Engineer: We are looking at a nanobody and its target, a DUF4142 domain-containing protein. Both are numbered sequentially along the chains shown here, not by an antibody scheme.
Target sequence: MNRFAPLLLATSLGLLAACHSGMSNRDYLHENVASWNGTVSMVEQWTNGPNGESFHASLQDGKSMQQHRFGLKNAHKEIADRLVFVQQFTHGKDADALHQNLLDSLKSTEHMFAVMEQLAALPDGYSEEQVTPLLQTLDEAVTRMDEDMQTLSDAQDAFAKAHRIHLQTTG
Starting nanobody, our first template: EVKLVESGGGLVQPGGSLRLSCAASGSRLGLFNMGWYRQTPGKQRDLVADISISDRTKYGDSVKGRFTISRDNTKNTVYLQMNSLKPEDTAVYYCYGQFFFGEPYWGQGTQVTVSS

The predicted pose of the binder on its target:
């Protein structure tokens, strides 16, 4: 038996207590909200921000789609990495549904970026037959992401209310 | 340059019907979420009907069940069938198109007047 077993046990008890019982409802909600707010910022850059404006212009022009490949690959990877990170969160049973809502929102966001990345692979002069199925897929992905974002937002507010946790309103 | 032109407005009796058309040029409608909005003087434009590139439809509460949006991508045209018209439907009707989150395109509008 290791001479440091009591010290490792104390550290392990701290980690074991966190893994066994999960984060408190307050700590979990704050991590849940922080993880999602970072995701929203990236989505806005590719929808309402300069990246999104340039992407939409390329689609309308039917050319220069491939200029977006690097930026979209990076955005897709960042969301995928965030999904892996969030999957490791510990939480109590009261947060089971809220955690699933966060996972669903990250998955649908990752899917939207994956479809945008596929669009960015289109060569100049792509035909309408080439782009139309991808645009229909993107429309469905954006719709799903919007629905998941709303479900998550409502669940965060309800969880905060049910557990008397203050959420800072930023806008 | 994308251009949207509305037609089919006019004067109609209460309970009557009209069909509005919106023809697009400069781009293909199959790439746009399309809609119809209406405006009375001194008010903001209100959603009447919207149709996505996947043909999902959405309607304003006051027109649901009476109005139907559709499109024909082969004619590059979107339609608004308006049935059971009421005096409250009197407005300028605008065709609207948006390429995802891009800047919206608006038609010049067509007047619909439902006389009481």
């Amino acid at each position: 038996m290791n001479r440091f077993a009591p010290l490792l046990l104390a550290t392990s008890l701290g980690l074991l207590a966190a893994c066994h019982s999960g984060m408190s409802n307050r700590d979990y909600l704050h991590e849940n909200v922080a993880s999602w707010n970072g995701t929203v910022s990236m989505v806005e850059q590719w929808t309402n921000g300069p990246n999104g404006e340039s992407f939409h212009a390329s689609l309308q022009d039917g050319k220069s789609m491939q200029q977006h490949r690097f930026g979209l690959k990076n955005a897709h990877k960042e969301i995928a990495d965030r999904l892996v990170f969030v999957q490791q969160f510990t939480h109590g049973k009261d947060a089971d549904a809220l955690h699933q809502n966060l996972l669903d929102s990250l998955k649908s966001t990752e899917h939207m970026f994956a479809v945008m990345e596929q669009l960015a692979a289109l060569p100049d002069g792509y035909s309408e037959e080439q782009v139309t199925p991808l645009l229909q897929t993107l429309d469905e992905a954006v719709t799903r992401m919007d629905e998941d974002m709303q479900t998550l937002s409502d669940a965060q507010d309800a969880f905060a209310k049910a557990h008397r946790i203050h959420l800072q309103t930023t806008g | 340059e994308v251009k949207l032109v509305e037609s089919g407005g006019g004067l109609v009796q209460p309970g009557g019907s009209l069909r509005l058309s919106c023809a697009a040029s400069g781009s293909r409608l199959g790439l746009f979420n399309m809609g119809w909005y209406r405006q009375t003087p001194g008010k903001q434009r209100d959603l009447v009907a919207d149709i996505s590139i996947s043909d999902r439809t959405k309607y304003g509460d006051s027109v649901k069940g009476r109005f139907t949006i559709s499109r024909d991508n082969t004619k590059n045209t979107v339609y608004l069938q308006m049935n059971s018209l009421k005096p409250e439907d009197t407005a300028v009707y605008y065709c609207y198109g948006q390429f995802f989150f891009g800047e919206p395109y608006w038609g010049q509008g067509t007047q619909v007047t439902v006389s009481s």
What does the site look like?

Analyst: It is mostly helical. Target residues F55, L59, M116, V131, L135 and L138 offer greasy surface, while D61, E128, D139 and E140 supply negative charge. In the starting model, binder R28 in CDR1 forms a salt bridge with target E128. In CDR2, S52 and S54 hydrogen-bond to D139, and I53 lies against L135, Q136 and D139. In CDR3, F99, F100 and F101 cover H56, L59, L138 and their neighbors. Nothing here was measured in a laboratory: structures and binding outcomes alike are computed predictions.

Engineer: The first variant carries I53Q in CDR2 and F99I in CDR3. How does it do?

Analyst: It comes out behind in the prediction, so the template stays. I53 packs on target L135, Q136 and D139, and F99 on H56, L59 and Q60; neither replacement has a reliably modelled position. Glutamine may suit the greasy part of I53's surroundings poorly, but the paired mutations can't be judged separately.

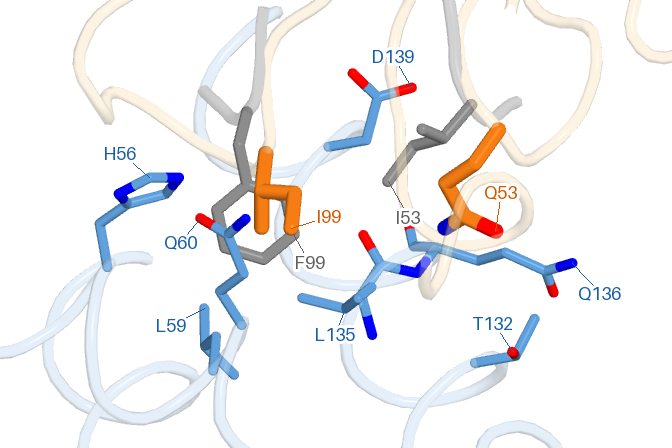
Close-up of I53Q and F99I, with old side chains gray, new ones orange, and target residues H56, L59, Q60, T132, L135, Q136 and D139 blue. The close-ups each come from a single predicted structure, whose polar contacts are dashed; a bond that most other predictions lack is treated as absent in the text.

Engineer: Next, S54W in CDR2 comes with F100Y in CDR3. Does that pair help?

Analyst: Computed binding goes down, and neither mutation is kept. S54 holds target D139 through both its backbone and its side chain, while F100 rests on L135, L138 and D139. The new residues have no dependable contacts to compare. One possible reason is that bulky tryptophan crowds a spot suited to small serine; what tyrosine contributes is unclear.

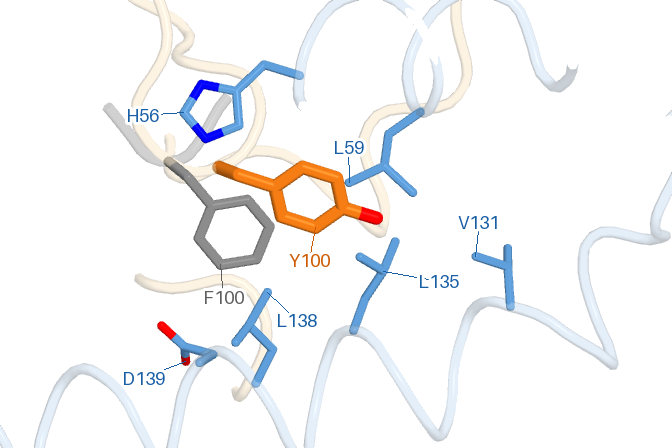
Close-up of F100Y laid onto the earlier design's pose, with target residues H56, L59, V131, L135, L138 and D139.

Engineer: What about S54D alone, at that same CDR2 position?

Analyst: It is predicted to destabilize the complex, so S54 remains. Serine's two hydrogen bonds to target D139 are the contacts at stake, and aspartate's placement is uncertain. The likely problem is charge: an acid here would face another acid.

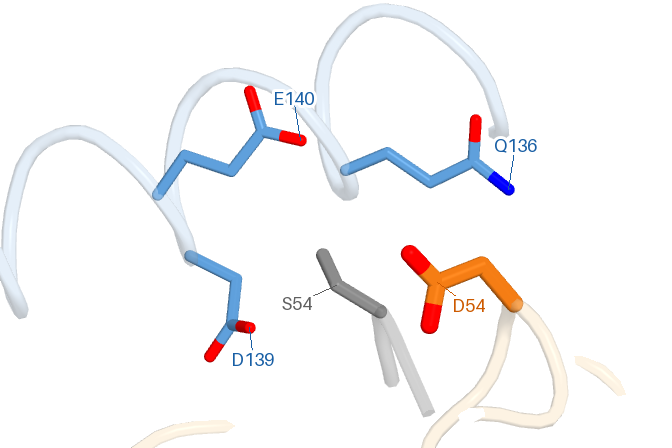
Close-up of S54D, with target residues Q136, D139 and E140.

Engineer: Now G30P, in CDR1. Glycine has no side chain and no steady contact with the target. What does proline do?

Analyst: It gives a large predicted gain, and G30P enters the template. P30 packs on target E128, and the whole pose shifts. Nearby, R28 now reaches Q60, G62 and the backbone of Y126. There is a cost in CDR3, where F99 loses L59 and F100 loses L135 and D139. Proline's added surface and stiffness may favor the new arrangement, though the contacts alone don't prove that.

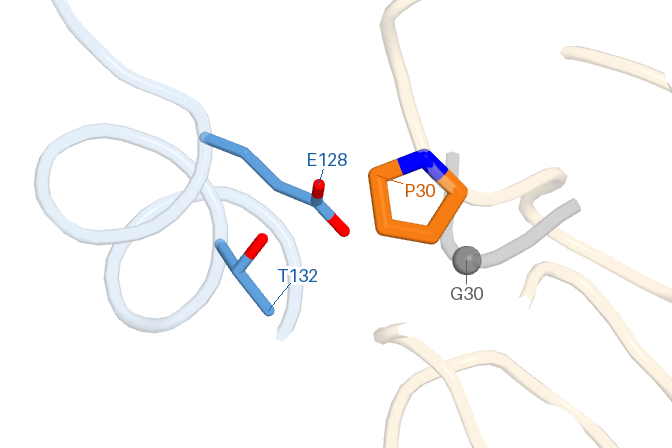
Close-up of G30P, with target residues E128 and T132.

Engineer: On that template, S52D changes the CDR2 serine that hydrogen-bonds to target D139. Does the acid work there?

Analyst: No, the variant falls far behind in the prediction, and S52 stays. The model gives no trustworthy placement for D52. Like charges offer a simple explanation: serine can hydrogen-bond to D139 without bringing a negative charge, whereas aspartate brings one.

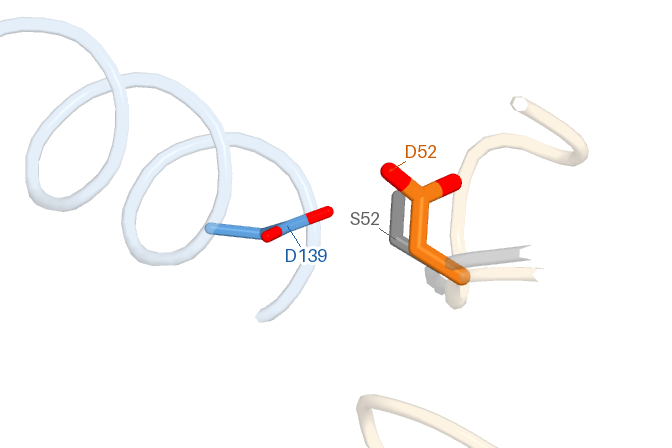
Close-up of S52D, with target residue D139.

Engineer: The next variant joins S54H in CDR2 to F99G in CDR3. What happens?

Analyst: This pair is predicted to diminish binding sharply, so the template is unchanged. S54 bonds to and packs against target D139, and F99 covers H56 and Q60. Neither new residue is placed with confidence. Glycine has no side chain with which to replace phenylalanine's packing, which may explain part of the loss; histidine's share can't be separated out.

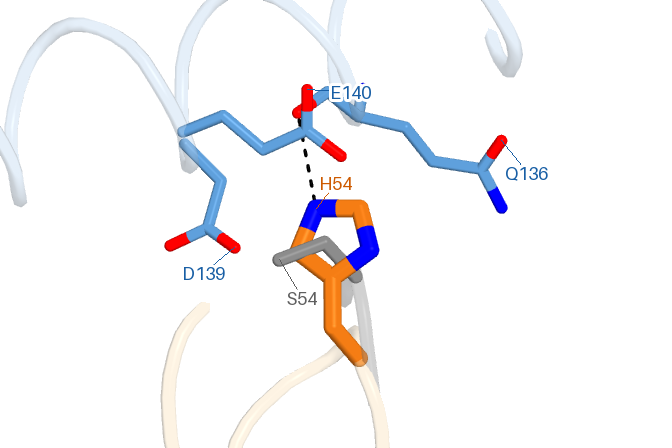
Close-up of S54H, with target residues Q136, D139 and E140.

Engineer: Then G26L, near the start of CDR1, together with S54I. G26 has no steady contact to lose. Is this pair better?

Analyst: It is a large predicted loss, and both mutations are dropped. Isoleucine at 54 can't supply the side-chain hydrogen bond that serine gives target D139, a plausible part of the problem. L26 isn't confidently placed either, so its effect remains unknown.

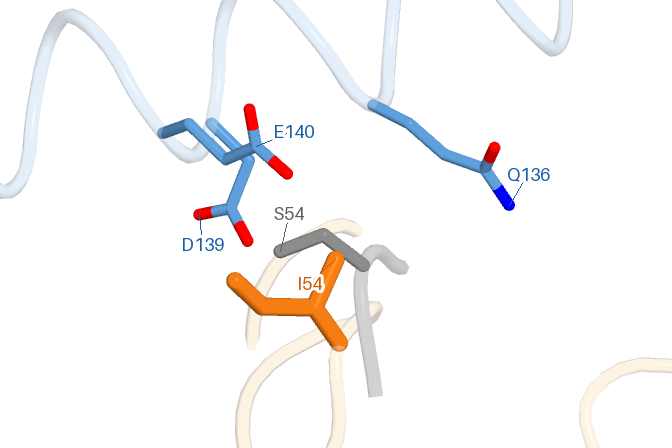
Close-up of S54I, with target residues Q136, D139 and E140.

Engineer: R28F swaps the CDR1 arginine for an aromatic residue. Can phenylalanine take over?

Analyst: Computed binding goes down by a wide margin, so R28 is retained. The arginine side chain hydrogen-bonds to the backbone of target L59 and Y126 and packs on Q60 and G62. Phenylalanine's side chain can neither form such hydrogen bonds nor carry positive charge, which probably matters here, although its own position is unresolved.

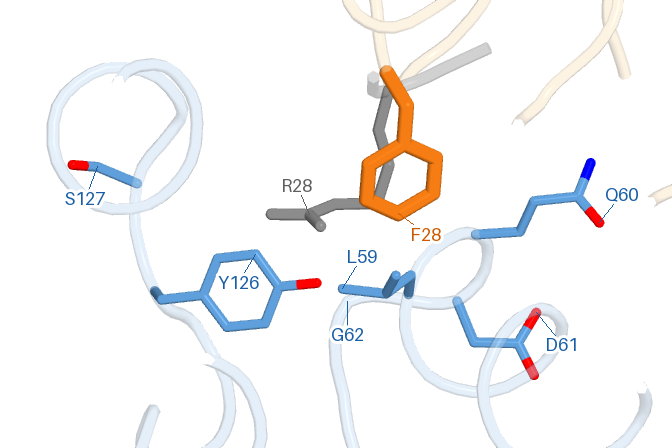
Close-up of R28F, with target residues L59, Q60, D61, G62, Y126 and S127.

Engineer: Here L29T in CDR1 is paired with F99I in CDR3. F99I appeared earlier beside I53Q. How does it fare in this company?

Analyst: The pair comes out far ahead in the prediction, and both mutations join the template. L29 only packed on target L59. T29 keeps that contact, adds V131, and hydrogen-bonds to Y126 and the backbone of L59. I99 packs on H56, L59 and Q60, one neighbor more than F99 had. R28 gains D61 but gives up its bond to Y126's backbone, and S54 loses its backbone bond to D139. Threonine's small polar side chain seems to suit this mixed spot, but the gain belongs to the pair.

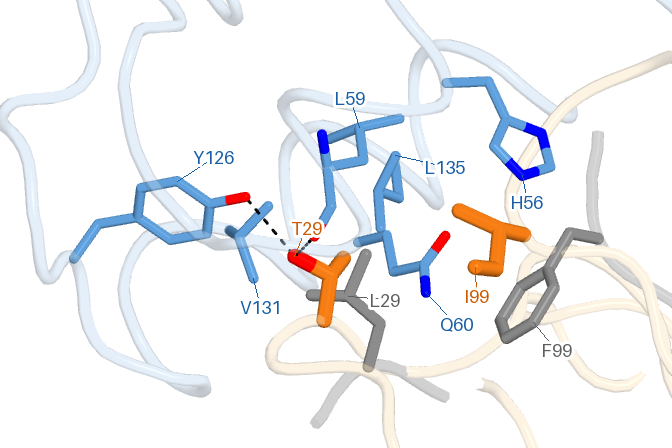
Close-up of L29T and F99I, with target residues H56, L59, Q60, Y126, V131 and L135.

Engineer: Next come G26S in CDR1 and I53W in CDR2. Does a larger side chain at 53 pay off?

Analyst: The variant is predicted to destabilize the complex severely, so G26 and I53 stay. I53 packs on target T132, L135 and Q136, and its backbone hydrogen-bonds to Q136. Tryptophan may be too big for that space, but no settled contacts are available for either new residue, and G26S could also contribute.

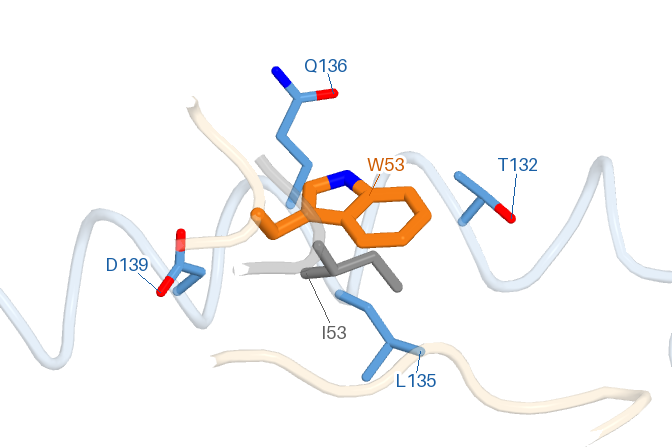
Close-up of I53W, with target residues T132, L135, Q136 and D139.

Engineer: What if R28S is combined with S54D?

Analyst: Binding is predicted to drop heavily, and neither mutation is carried forward. S28 still hydrogen-bonds to Q60 and D61 of the target but loses arginine's packing on Q60, D61 and G62. D54 keeps touching D139, yet now sits near both D139 and E140 with the same charge. The pair removes a positive charge near one acid and adds a negative one near two others, a likely reason for the loss.

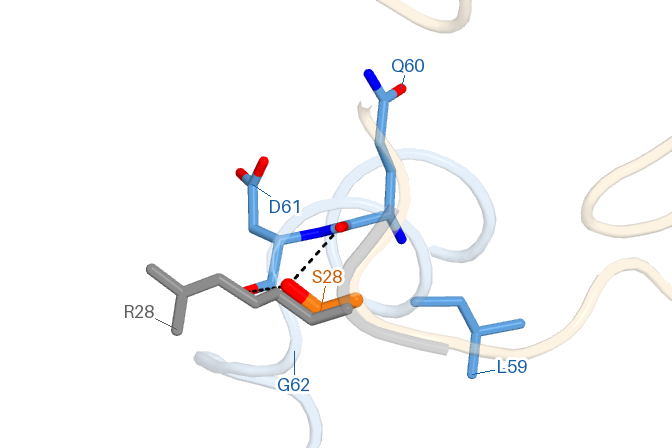
Close-up of R28S, with target residues L59, Q60, D61 and G62.

Engineer: Q98R and F100W both fall in CDR3. Q98 makes no steady contact, while F100 packs on target F55, H56, L59 and M116. What changes?

Analyst: The variant comes out ahead in the prediction, by a plain margin, and both mutations enter the template. W100 keeps all four of those contacts, adds T47, G52 and L138, and its side chain hydrogen-bonds to the backbone of W46. R98 still has no steady contact. Tryptophan's larger aromatic surface probably helps, though Q98R was not tested apart from it.

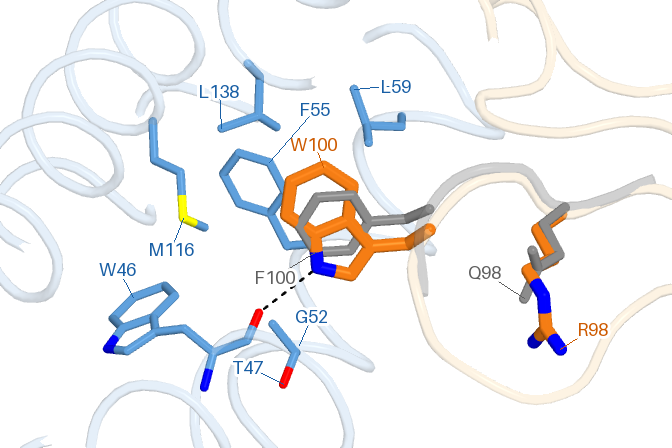
Close-up of Q98R and F100W, with target residues W46, T47, G52, F55, L59, M116 and L138.

Engineer: Now I99S and W100S put two small polar residues into that CDR3 stretch. Is so much bulk needed?

Analyst: The prediction suggests it is: the double mutation brings a very large loss, and the template keeps I99 and W100. Those two side chains cover target residues from T47 through L138, including F55, H56 and L59. Serine is too small to fill the same space, and neither serine is placed reliably. How the loss divides between them is unknown.

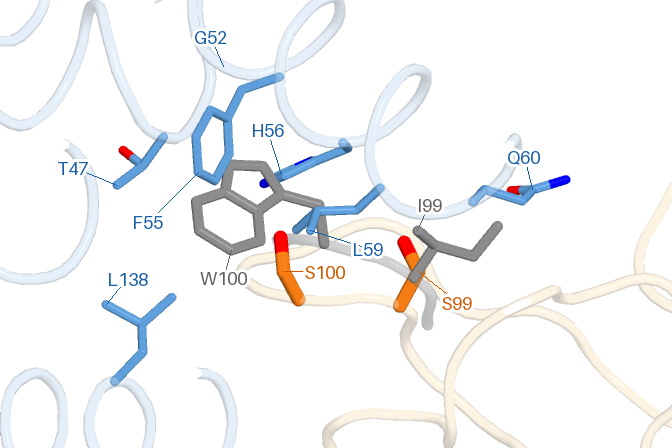
Close-up of I99S and W100S, with target residues T47, G52, F55, H56, L59, Q60 and L138.

Engineer: F32Y in CDR1 is tried with W100F in CDR3. Could a new hydroxyl make up for a smaller ring?

Analyst: Not according to the model, which puts this variant behind, so F32 and W100 remain. Y32 gains a hydrogen bond to the backbone of target D139 but loses L135. F100 keeps F55, H56, L59 and M116 while giving up W46, T47, G52 and L138. The reduced aromatic contact may outweigh the added bond, but the two effects aren't isolated.

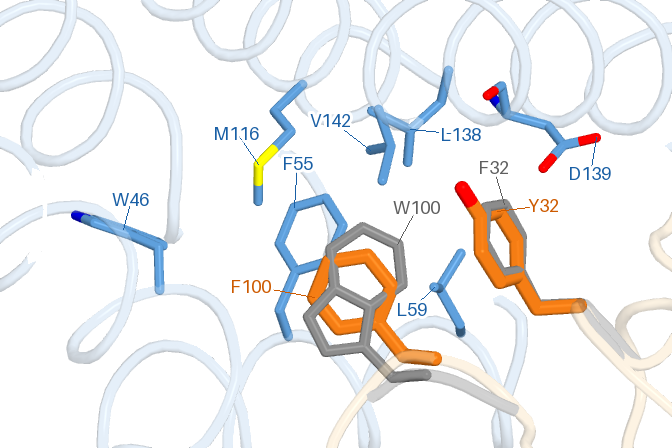
Close-up of F32Y and W100F, with target residues W46, F55, L59, M116, L138, D139 and V142.

Engineer: I53V is a small trim in CDR2. Does it matter?

Analyst: Hardly: predicted binding is essentially unchanged, and the template keeps I53. V53 still packs on target L135 and Q136 and retains the backbone hydrogen bond to Q136. It loses T132 and D139, while neighboring S54 picks up Q136. Both side chains are compact and greasy, which probably explains the tie.

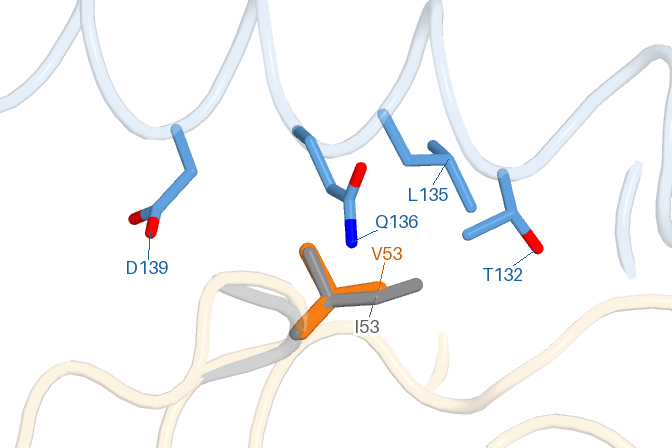
Close-up of I53V, with target residues T132, L135, Q136 and D139.

Engineer: Which design stands as the overall best?

Analyst: The template carrying L29T, G30P, Q98R, F99I and F100W, predicted to bind far better than the starting nanobody.
Best design: EVKLVESGGGLVQPGGSLRLSCAASGSRTPLFNMGWYRQTPGKQRDLVADISISDRTKYGDSVKGRFTISRDNTKNTVYLQMNSLKPEDTAVYYCYGRIWFGEPYWGQGTQVTVSS

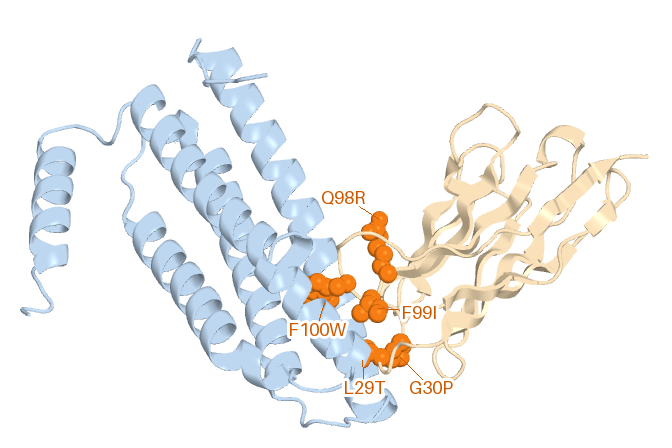
The whole final complex, with the target pale blue, the binder pale orange, and side chains that differ from the start shown as orange spheres.

Engineer: So what does this target want from a binder?

Analyst: The predictions favor three cooperating patches. In CDR1, keep arginine at 28, where it lies near target D61; phenylalanine alone does badly there, and serine does badly alongside S54D. Proline at 30 has the clearest support, having been tested alone. Threonine at 29 looks useful, but its gain is shared with F99I. F32 covers L135, L138 and D139, and tyrosine there has been tried only with W100F.

In CDR2, small, uncharged, polar serines suit positions 52 and 54 beside D139. Aspartate fails at either position when tested alone, so avoid adding acids here. Tryptophan, histidine and isoleucine at 54 also lose, though always with partners. Position 53 wants a compact greasy side chain: isoleucine and valine are nearly equal, while glutamine and tryptophan appear only in losing pairs.

In CDR3, the models favor isoleucine at 99 and a broad aromatic, preferably tryptophan, at 100, over target residues such as F55, H56 and L59. Cutting these down to glycine or serine looks costly, although each such change came in a pair. Q98R has no steady contact to explain a benefit, so its value remains open.